The target was an archaeal Rieske domain-containing protein.

Target sequence: MRWIKTVNITDIKNEEIFSLDLEGREMMLIKKNTEVFALDRICTHERADLSMGFLNEDSVTCPLHLSQFEFETGKALNPPAEGSLKSYKVKIEENVIYVLVD

Starting antibody Fv, with heavy (H:) and light (L:) chains each numbered sequentially: VH: EVQLVQSGAEVKKPGASVKVSCKASGYTEDILIIHWVRQAPGQGLEWIGGILVVLGLTKYRQKFQGRVTMTADTSTSTVYMELSSLRSEDTAVYYCARQYLHEEDGELTYYFDVWGQGTLVTVSS VL: DVQVTQSPSSLSASVGDRVTITCRSSQSLLTVSGKDYLSWYLHKPGKAPQLLIYEASNRASGVPDRFSGSGSGTDFTLTISSLQPEDFATYYCMQLSYSPYTFGQGTKVEIK

A model of the two together, with the target as the first chain:
């Protein structure tokens, strides 16, 4: 497991989905106030790109079939998706966001 | 066939608000996503934001955050865009547009396919 | 934000001319799914924008085959193989790969 440098926290707007491809991993960063969450970006149901999704208070909604995923844990909150998104540990040092990958 | 019909032109004073409607018809899908785009005189097209109608979830371009509100009435398939604290630079034709979204064999297809006729909003003293 | 910049800003052409318009993105639009979500629109005053091309190269339904799109990554081209009288308009590229969605500044195609 290792920390990988991504982007500066100022590159991510509050309550927007920031897409990134990190070593072949299709990921997203979501900034909520002072917190940043890192998740797989591809919906587990029919592989929709969640960067086109909609955020509510605690989750991202896939626009294809309305599966919702909690951004803190990646947990699938409702069908048709049954599999959770992988959630990644995040740290911020000197305004740079790092993601822990296997 | 999908159609989007918008409300009529509006004339407003600076500091007022405007609420434009966009009624969708002719679609059979359970999911409707409507975006708003504007064009000021002599300017290009500018995306404002969008709404996932069934859940009322929105996303807005940051420059409009705090001044724009998008809502939906799912029973009439009508979306509303309200822009507050109007300025002269908000004078524009406002369009609604449907986002087509389809997935097949792991490939996602999406684009804005159907547009409303436009609503002129004029902000003048 | 991803910026898309069109060239030229305007051009004059005659009916029958081959016209090319370029769109350059400030970052690659090619997603890991292998698609560039770049669209081209035709826009005339007083009318709604009309979709011509989606995903860089796919012609929308009902669009004449004189319109074609090409490119990937950061550089995209709309080509009109033989300009018709109804094609005098302003053309916009739009990227939908990354929010916020952004348009090019437009290319006005005028009669010579």
């Amino acid at each position: 497991m290792r920390w990988i440098k991504t982007v500066n926290i100022t590159d991510i707007k509050n309550e927007e989905i920031f897409s990134l491809d990190l070593e072949g991993r299709e990921m997203m960063l979501i900034k909520k106030n002072t917190e940043v969450f890192a998740l797989d970006r591809i919906c587990t149901h029919e592989r929709a790109d969640l960067s086109m999704g909609f955020l509510n208070e605690d989750s991202v909604t896939c626009p294809l079939h309305l599966s919702q995923f909690e951004f803190e844990t990646g947990k699938a909150l409702n069908p048709p998706a049954e599999g959770s998104l992988k959630s990644y540990k995040v740290k911020i040092e000197e305004n740079v966001i790092y993601v822990l990958v296997d | 066939e999908v159609q989007l019909v918008q409300s009529g032109a509006e004339v407003k004073k600076p500091g007022a608000s405007v609420k434009v409607s966009c009624k969708a018809s002719g679609y059979t899908e359970d999911i409707l996503i409507i975006h708003w785009v504007r064009q000021a005189p002599g300017q290009g097209l500018e995306w404002i934001g969008g709404i996932l109608v069934v859940l009322g979830l929105t996303k807005y371009r940051q420059k409009f955050q705090g001044r724009v509100t998008m809502t939906a009435d799912t029973s009439t398939s009508t979306v509303y865009m309200e822009l507050s604290s109007l300025r002269s630079e908000d004078t524009a034709v406002y369009y609604c547009a449907r986002q087509y979204l389809h997935e097949e064999d792991g490939e996602l297809t999406y684009y804005f396919d159907v547009w409303g006729q436009g609503t002129l909003v004029t902000v003048s003293s | 934000d991803v910026q898309v910049t069109q060239s030229p800003s305007s051009l004059s052409a005659s009916v029958g001319d081959r016209v090319t318009i370029t769109c350059r993105s400030s970052q690659s639009l090619l997603t890991v799914s292998g698609k560039d979500y770049l669209s081209w629109y035709l826009h005339k005053p007083g009318k709604a924008p009309q979709l011509l091309i989606y995903e860089a190269s796919n012609r929308a339904s009902g669009v004449p085959d004189r319109f074609s799109g090409s490119g990937s990554g950061t550089d995209f081209t709309l080509t009109i193989s033989s300009l018709q009288p109804e094609d005098f308009a302003t053309y916009y590229c739009m990227q939908l790969s990354y929010s916020p969605y952004t348009f090019g500044q437009g290319t006005k195609v005028e009669i010579k």

Every structure and binding effect described here was computed, and none was measured.

The first candidate combined L:T31->L and L:S99->N, at positions with no steady hold on the target. Predicted affinity hardly moved, and the starting Fv remained the working design. L:L31 only grazed target D49 and L:N99 target E16, perhaps too lightly to matter.

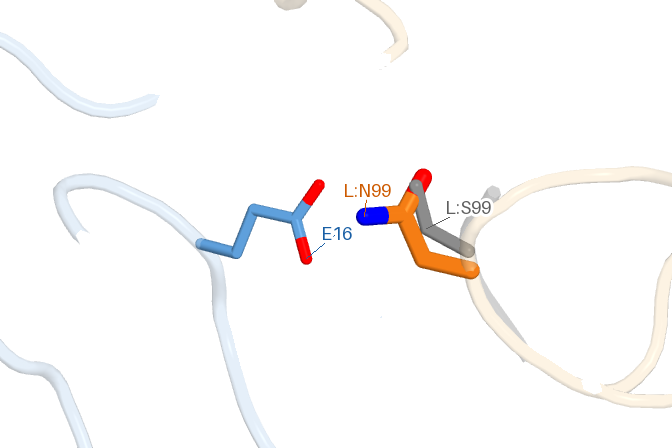
L:S99->N beside target E16, with the old side chain gray, the new one orange and target residues blue. Each close-up shows one of several predicted models, with close polar atoms joined by dashes; the discussion ignores those that don't recur across predictions.

In CDR-H2, H:L52->H replaced a leucine resting on target F54 and L66, while H:L55->G removed one brushing target T61, L66 and Q68. The calculation strongly disfavored the pair. No reliable pose emerged; losing nonpolar surface beside a hydrophobic patch was a plausible cause, though neither swap was isolated.

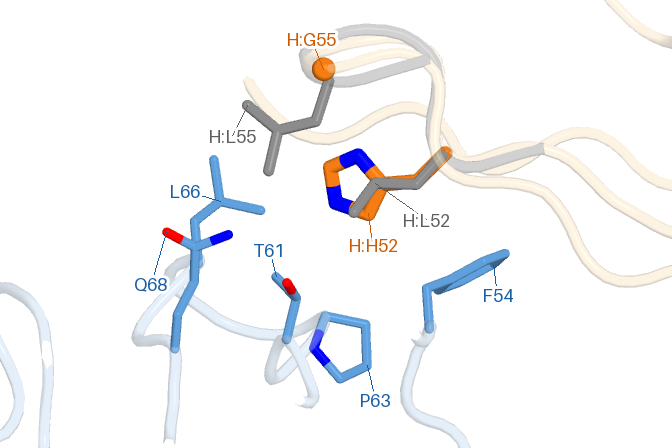
H:L52->H and H:L55->G, laid onto the earlier pose, near target F54, T61 and L66.

H:L52->F changed the same leucine, alongside L:Y98->H in CDR-L3, where tyrosine lay against target S19. Predicted affinity fell sharply. The complex could not be modelled with confidence, leaving no contacts to explain the loss.

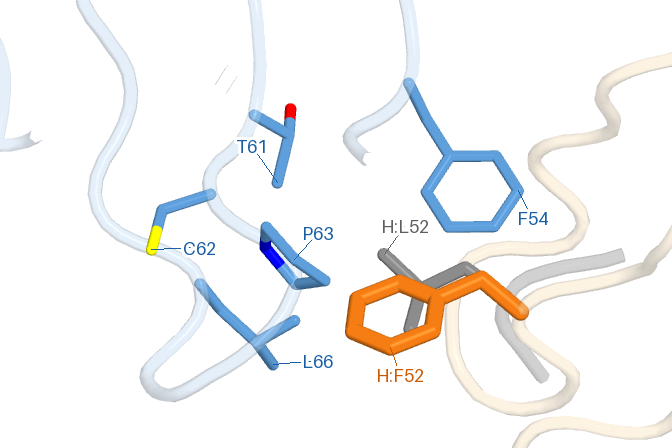
H:L52->F near target F54, P63 and L66.

H:E103->Y replaced a CDR-H3 glutamate touching target L64 and the like-charged E46, and L:V32->Y replaced a CDR-L1 valine against target D21 and E26. The calculation showed no real preference, so neither was kept. Both tyrosines retained those neighbors, and H:Y103 hydrogen-bonded to the E46 backbone. Relieving an apparent repulsion brought no net benefit in this pairing.

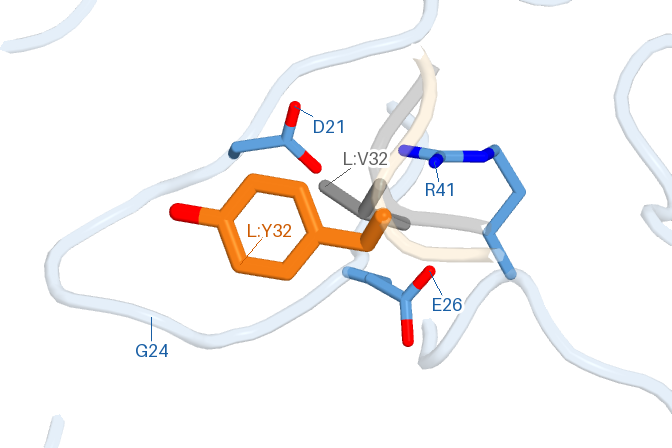
L:V32->Y near target D21, G24 and E26.

Next, H:Q99->F in CDR-H3 accompanied L:S99->N; neither original residue made steady target contact. Predicted affinity rose, and both swaps entered the working design. H:F99 settled against target M52, while L:N99 met target E16 and hydrogen-bonded to the backbone of I17 and S51. Aromatic rings suit methionine and amides suit exposed backbone, so either swap could have contributed. The same asparagine had lacked these bonds in the first candidate, suggesting that context mattered.

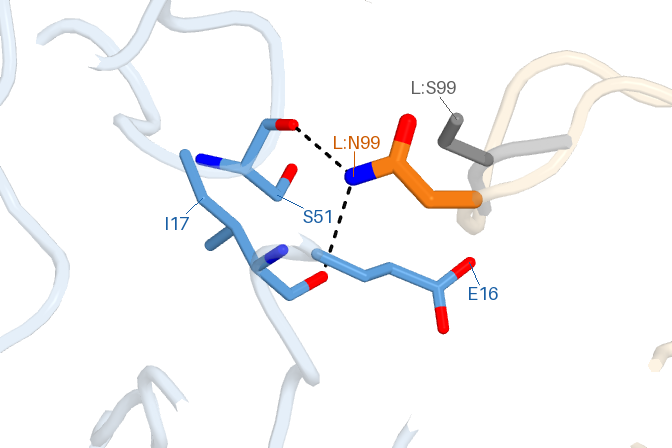
L:S99->N with target E16, I17 and S51.

H:L108->V shortened a CDR-H3 residue lying on target A48 and D49, and L:V32->L lengthened the one beside target D21 and E26. The calculation favored this candidate, which became the working design. L:L32 additionally reached target G24, H:V108 only skimmed target E46, R47, A48 and M52, and H:L57 left target T61. The longer reach at L:32 may have helped, but the two effects could not be separated.

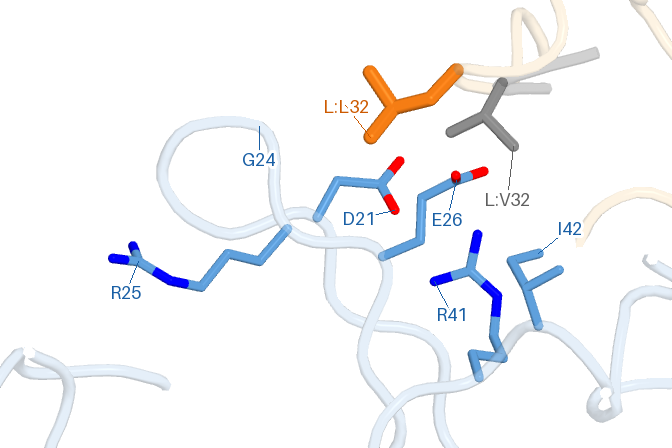
L:V32->L among target D21, G24, R25 and E26.

H:T58->W enlarged a CDR-H2 residue that lightly touched target F54 and L55. By the model, this candidate was less likely to bind. Tryptophan merely brushed target E15 and F54, while L:N99 lost its contact with target E16 and its bond to I17. The bulk may have shifted the interface without adding useful packing.

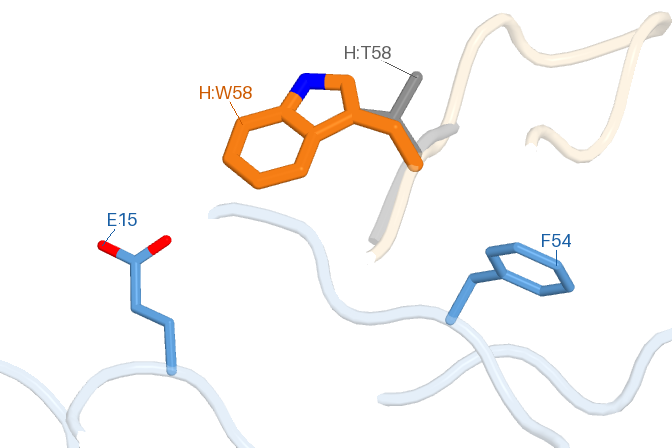
H:T58->W near target E15 and F54.

In the same loop, H:G50->V added a side chain where glycine just reached target F54. Predicted affinity fell steeply. Valine pressed against F54, but H:I33 lost target F54 and P63, and H:K59 exchanged its backbone bond to target M52 for bonds to S51 and G53. Glycine probably left room that F54 needed to sit among its other partners.

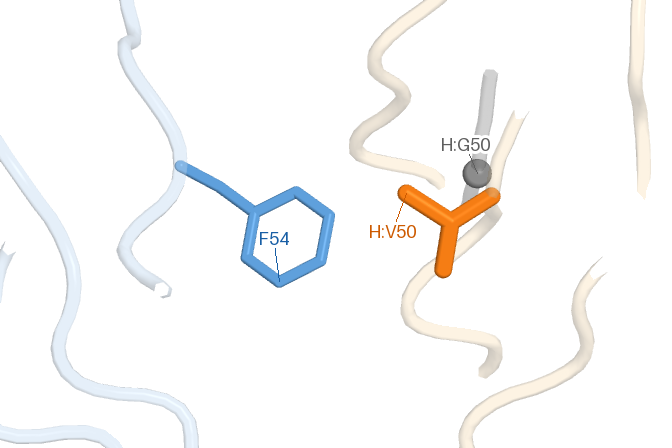
H:G50->V beside target F54.

H:K59->W replaced the CDR-H2 lysine that lay along target F54 and hydrogen-bonded to the M52 backbone. The swap was heavily disfavored by the calculation. Without a trustworthy pose the cause remained uncertain, but a rigid ring would be a poor mimic of a flexible chain with a polar tip.

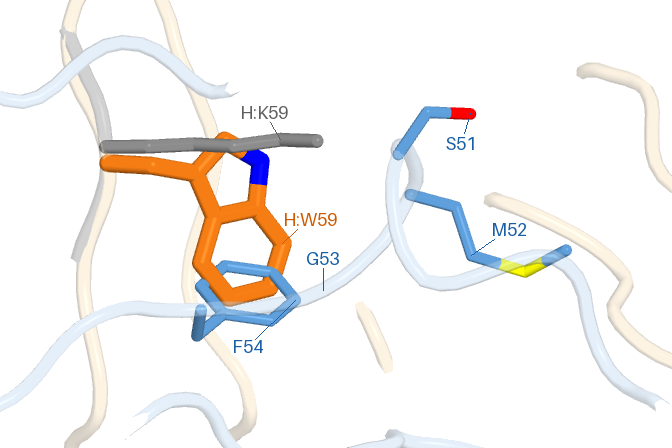
H:K59->W, laid onto the earlier pose, near target S51, M52, G53 and F54.

L:L32->F altered the leucine against target D21, G24 and E26, and L:N99->T the asparagine engaging target E16, I17 and S51. Predicted affinity fell. L:F32 no longer reached G24, and L:T99 only grazed I17 and S51, although H:L57 regained target T61 and H:K59 bonded to the target G53 backbone. Threonine may have been too short to make asparagine's bonds, but its effect was not isolated.

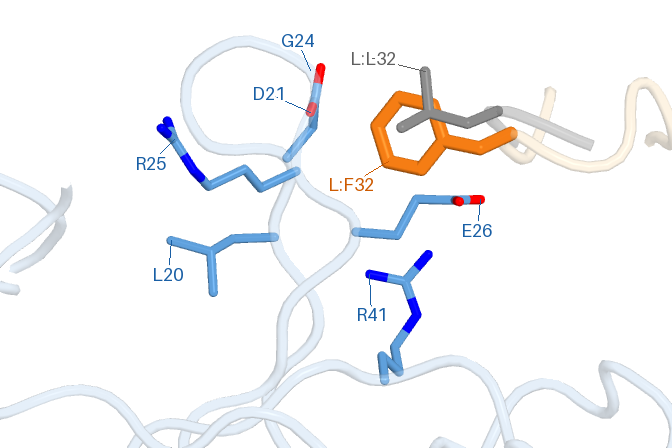
L:L32->F near target D21, G24 and E26.

In CDR-H1, H:I31->L changed an isoleucine resting on target H65 and L66. The model made binding less likely. Leucine made only glancing contact with target P63, L64 and L66, though H:L57 recovered target T61. Since the two side chains are isomers, shape probably mattered here.

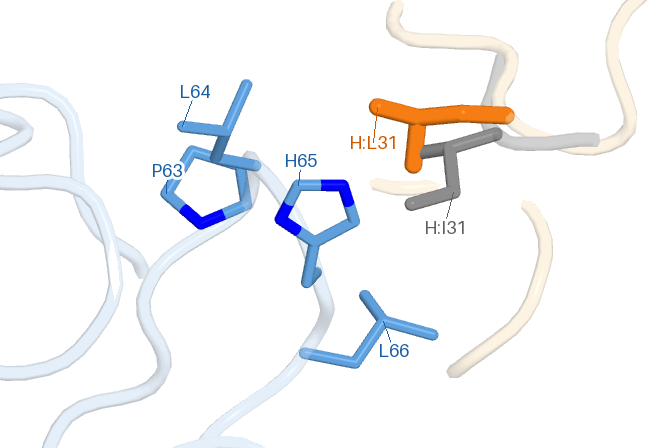
H:I31->L with target P63, L64, H65 and L66.

H:K59->M and L:Y98->L replaced the lysine engaging target M52 and F54 and the tyrosine on target S19. A large fall in predicted affinity followed. Methionine kept F54 but lacked the backbone bond, and L:L98 had no steady partner. L:D1 also lost its salt bridge to target K13, L:L32 left target D21, and L:N99 left target E16. Either swap could have caused this wider loosening.

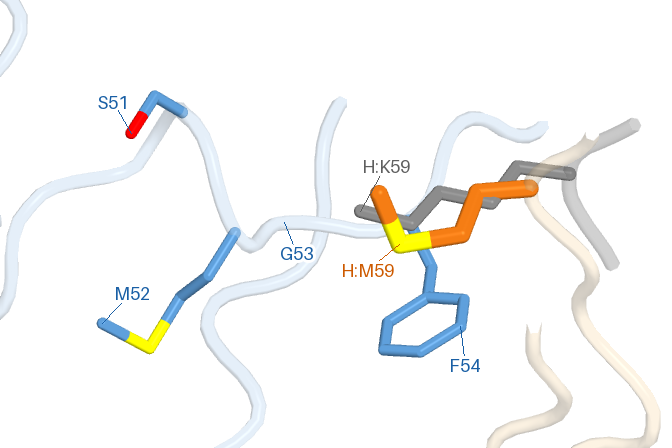
H:K59->M near target S51, M52, G53 and F54.

L:S97->N changed a CDR-L3 serine in faint contact with target S19 and S51. It was favored by the calculation and joined the working design. Asparagine only brushed S51, so the contacts did not explain the gain.

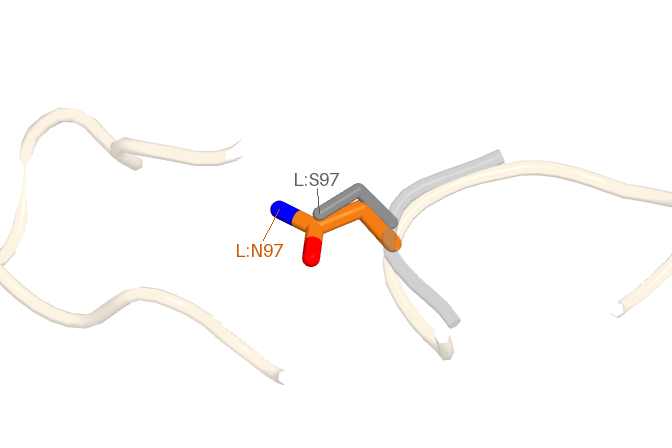
L:S97->N, with no target residue close enough to draw.

H:Y110->F removed the hydroxyl from a CDR-H3 ring lying on target M52. Predicted affinity was essentially unchanged, and tyrosine stayed. Phenylalanine kept the contact, suggesting that the ring did most of the work.

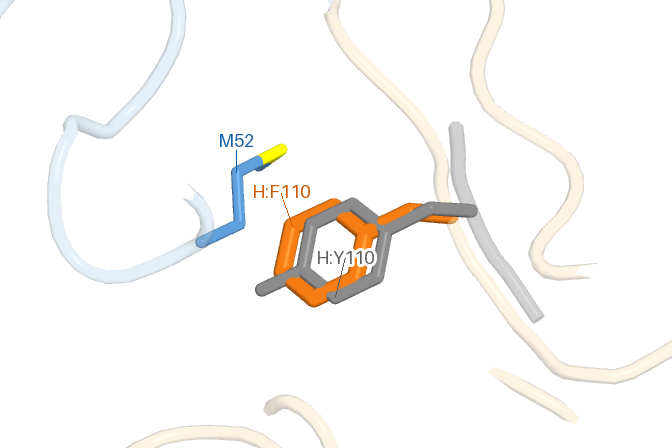
H:Y110->F beside target M52.

H:L52->F was then made alone, at the leucine against target F54 and L66. The calculation disfavored it. The ring kept both neighbors and added target P63, but H:I31 moved from target L66 to L64, and H:V54 also lost L66. The larger residue may have crowded its neighbors.

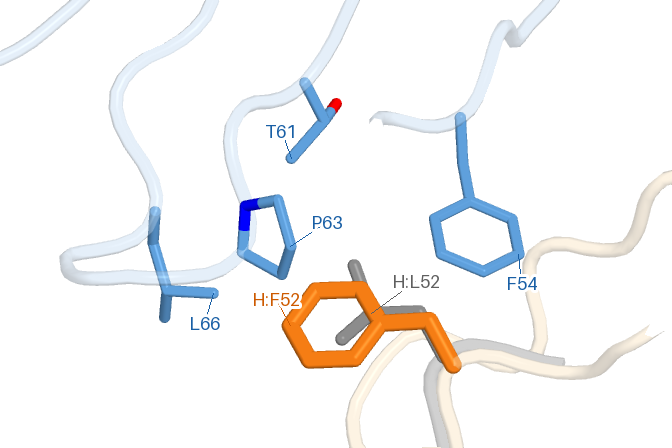
H:L52->F with target F54, T61, P63 and L66.

H:L101->I moved the branch point of a CDR-H3 residue touching target M52, P63 and L64. By the model, this candidate was more likely to bind, and the swap was kept. Isoleucine held P63 and L64 but released M52, and H:V54 lost target L66. Meanwhile H:K59 and H:Y110 gained bonds to the backbone of target G53 and D49, respectively, and L:L32 reached target R25. The benefit may have come from a small resettling of the whole interface.

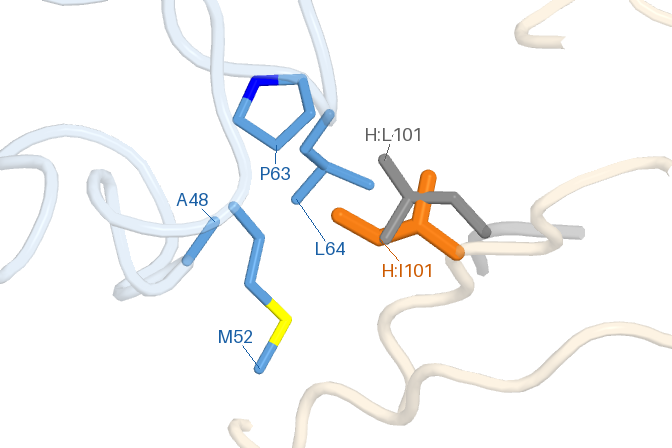
H:L101->I near target A48, M52, P63 and L64.

This was the best design overall, with predicted affinity far above that of the start. It carried H:Q99->F, H:L101->I, H:L108->V, L:V32->L, L:S97->N and L:S99->N.

Final sequence: VH: EVQLVQSGAEVKKPGASVKVSCKASGYTEDILIIHWVRQAPGQGLEWIGGILVVLGLTKYRQKFQGRVTMTADTSTSTVYMELSSLRSEDTAVYYCARFYIHEEDGEVTYYFDVWGQGTLVTVSS VL: DVQVTQSPSSLSASVGDRVTITCRSSQSLLTLSGKDYLSWYLHKPGKAPQLLIYEASNRASGVPDRFSGSGSGTDFTLTISSLQPEDFATYYCMQLNYNPYTFGQGTKVEIK

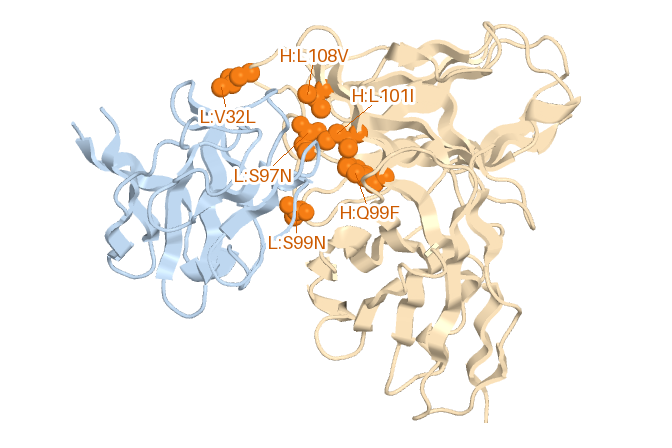
The final complex, with the target pale blue, the binder pale orange and side chains differing from the start as orange spheres.

Overall, the predictions favored closely fitted aliphatic side chains over target F54, P63, L64 and L66: isoleucine at H:31, H:33 and H:101, and leucine at H:52 and H:57. Around target M52, the favored design placed the aromatic rings of H:F99, H:Y110 and L:Y37. Its polar anchors were H:K59 and L:N99, both donating hydrogen bonds to target backbone, and the acidic L:D1 opposite target K13. L:L32 lay across target D21 and G24 to E26, and L:Y98 covered target S19. Several of these assignments rested only on contacts or paired swaps, whereas asparagine at L:97 was favored on its own despite scant contact.

The predictions argued against extra bulk at H:50, H:52 and H:58, and against candidates that gave up the backbone bonds of H:K59 or L:N99. They also argued against treating leucine and isoleucine as interchangeable: at both H:31 and H:101, they favored the beta-branched isoleucine.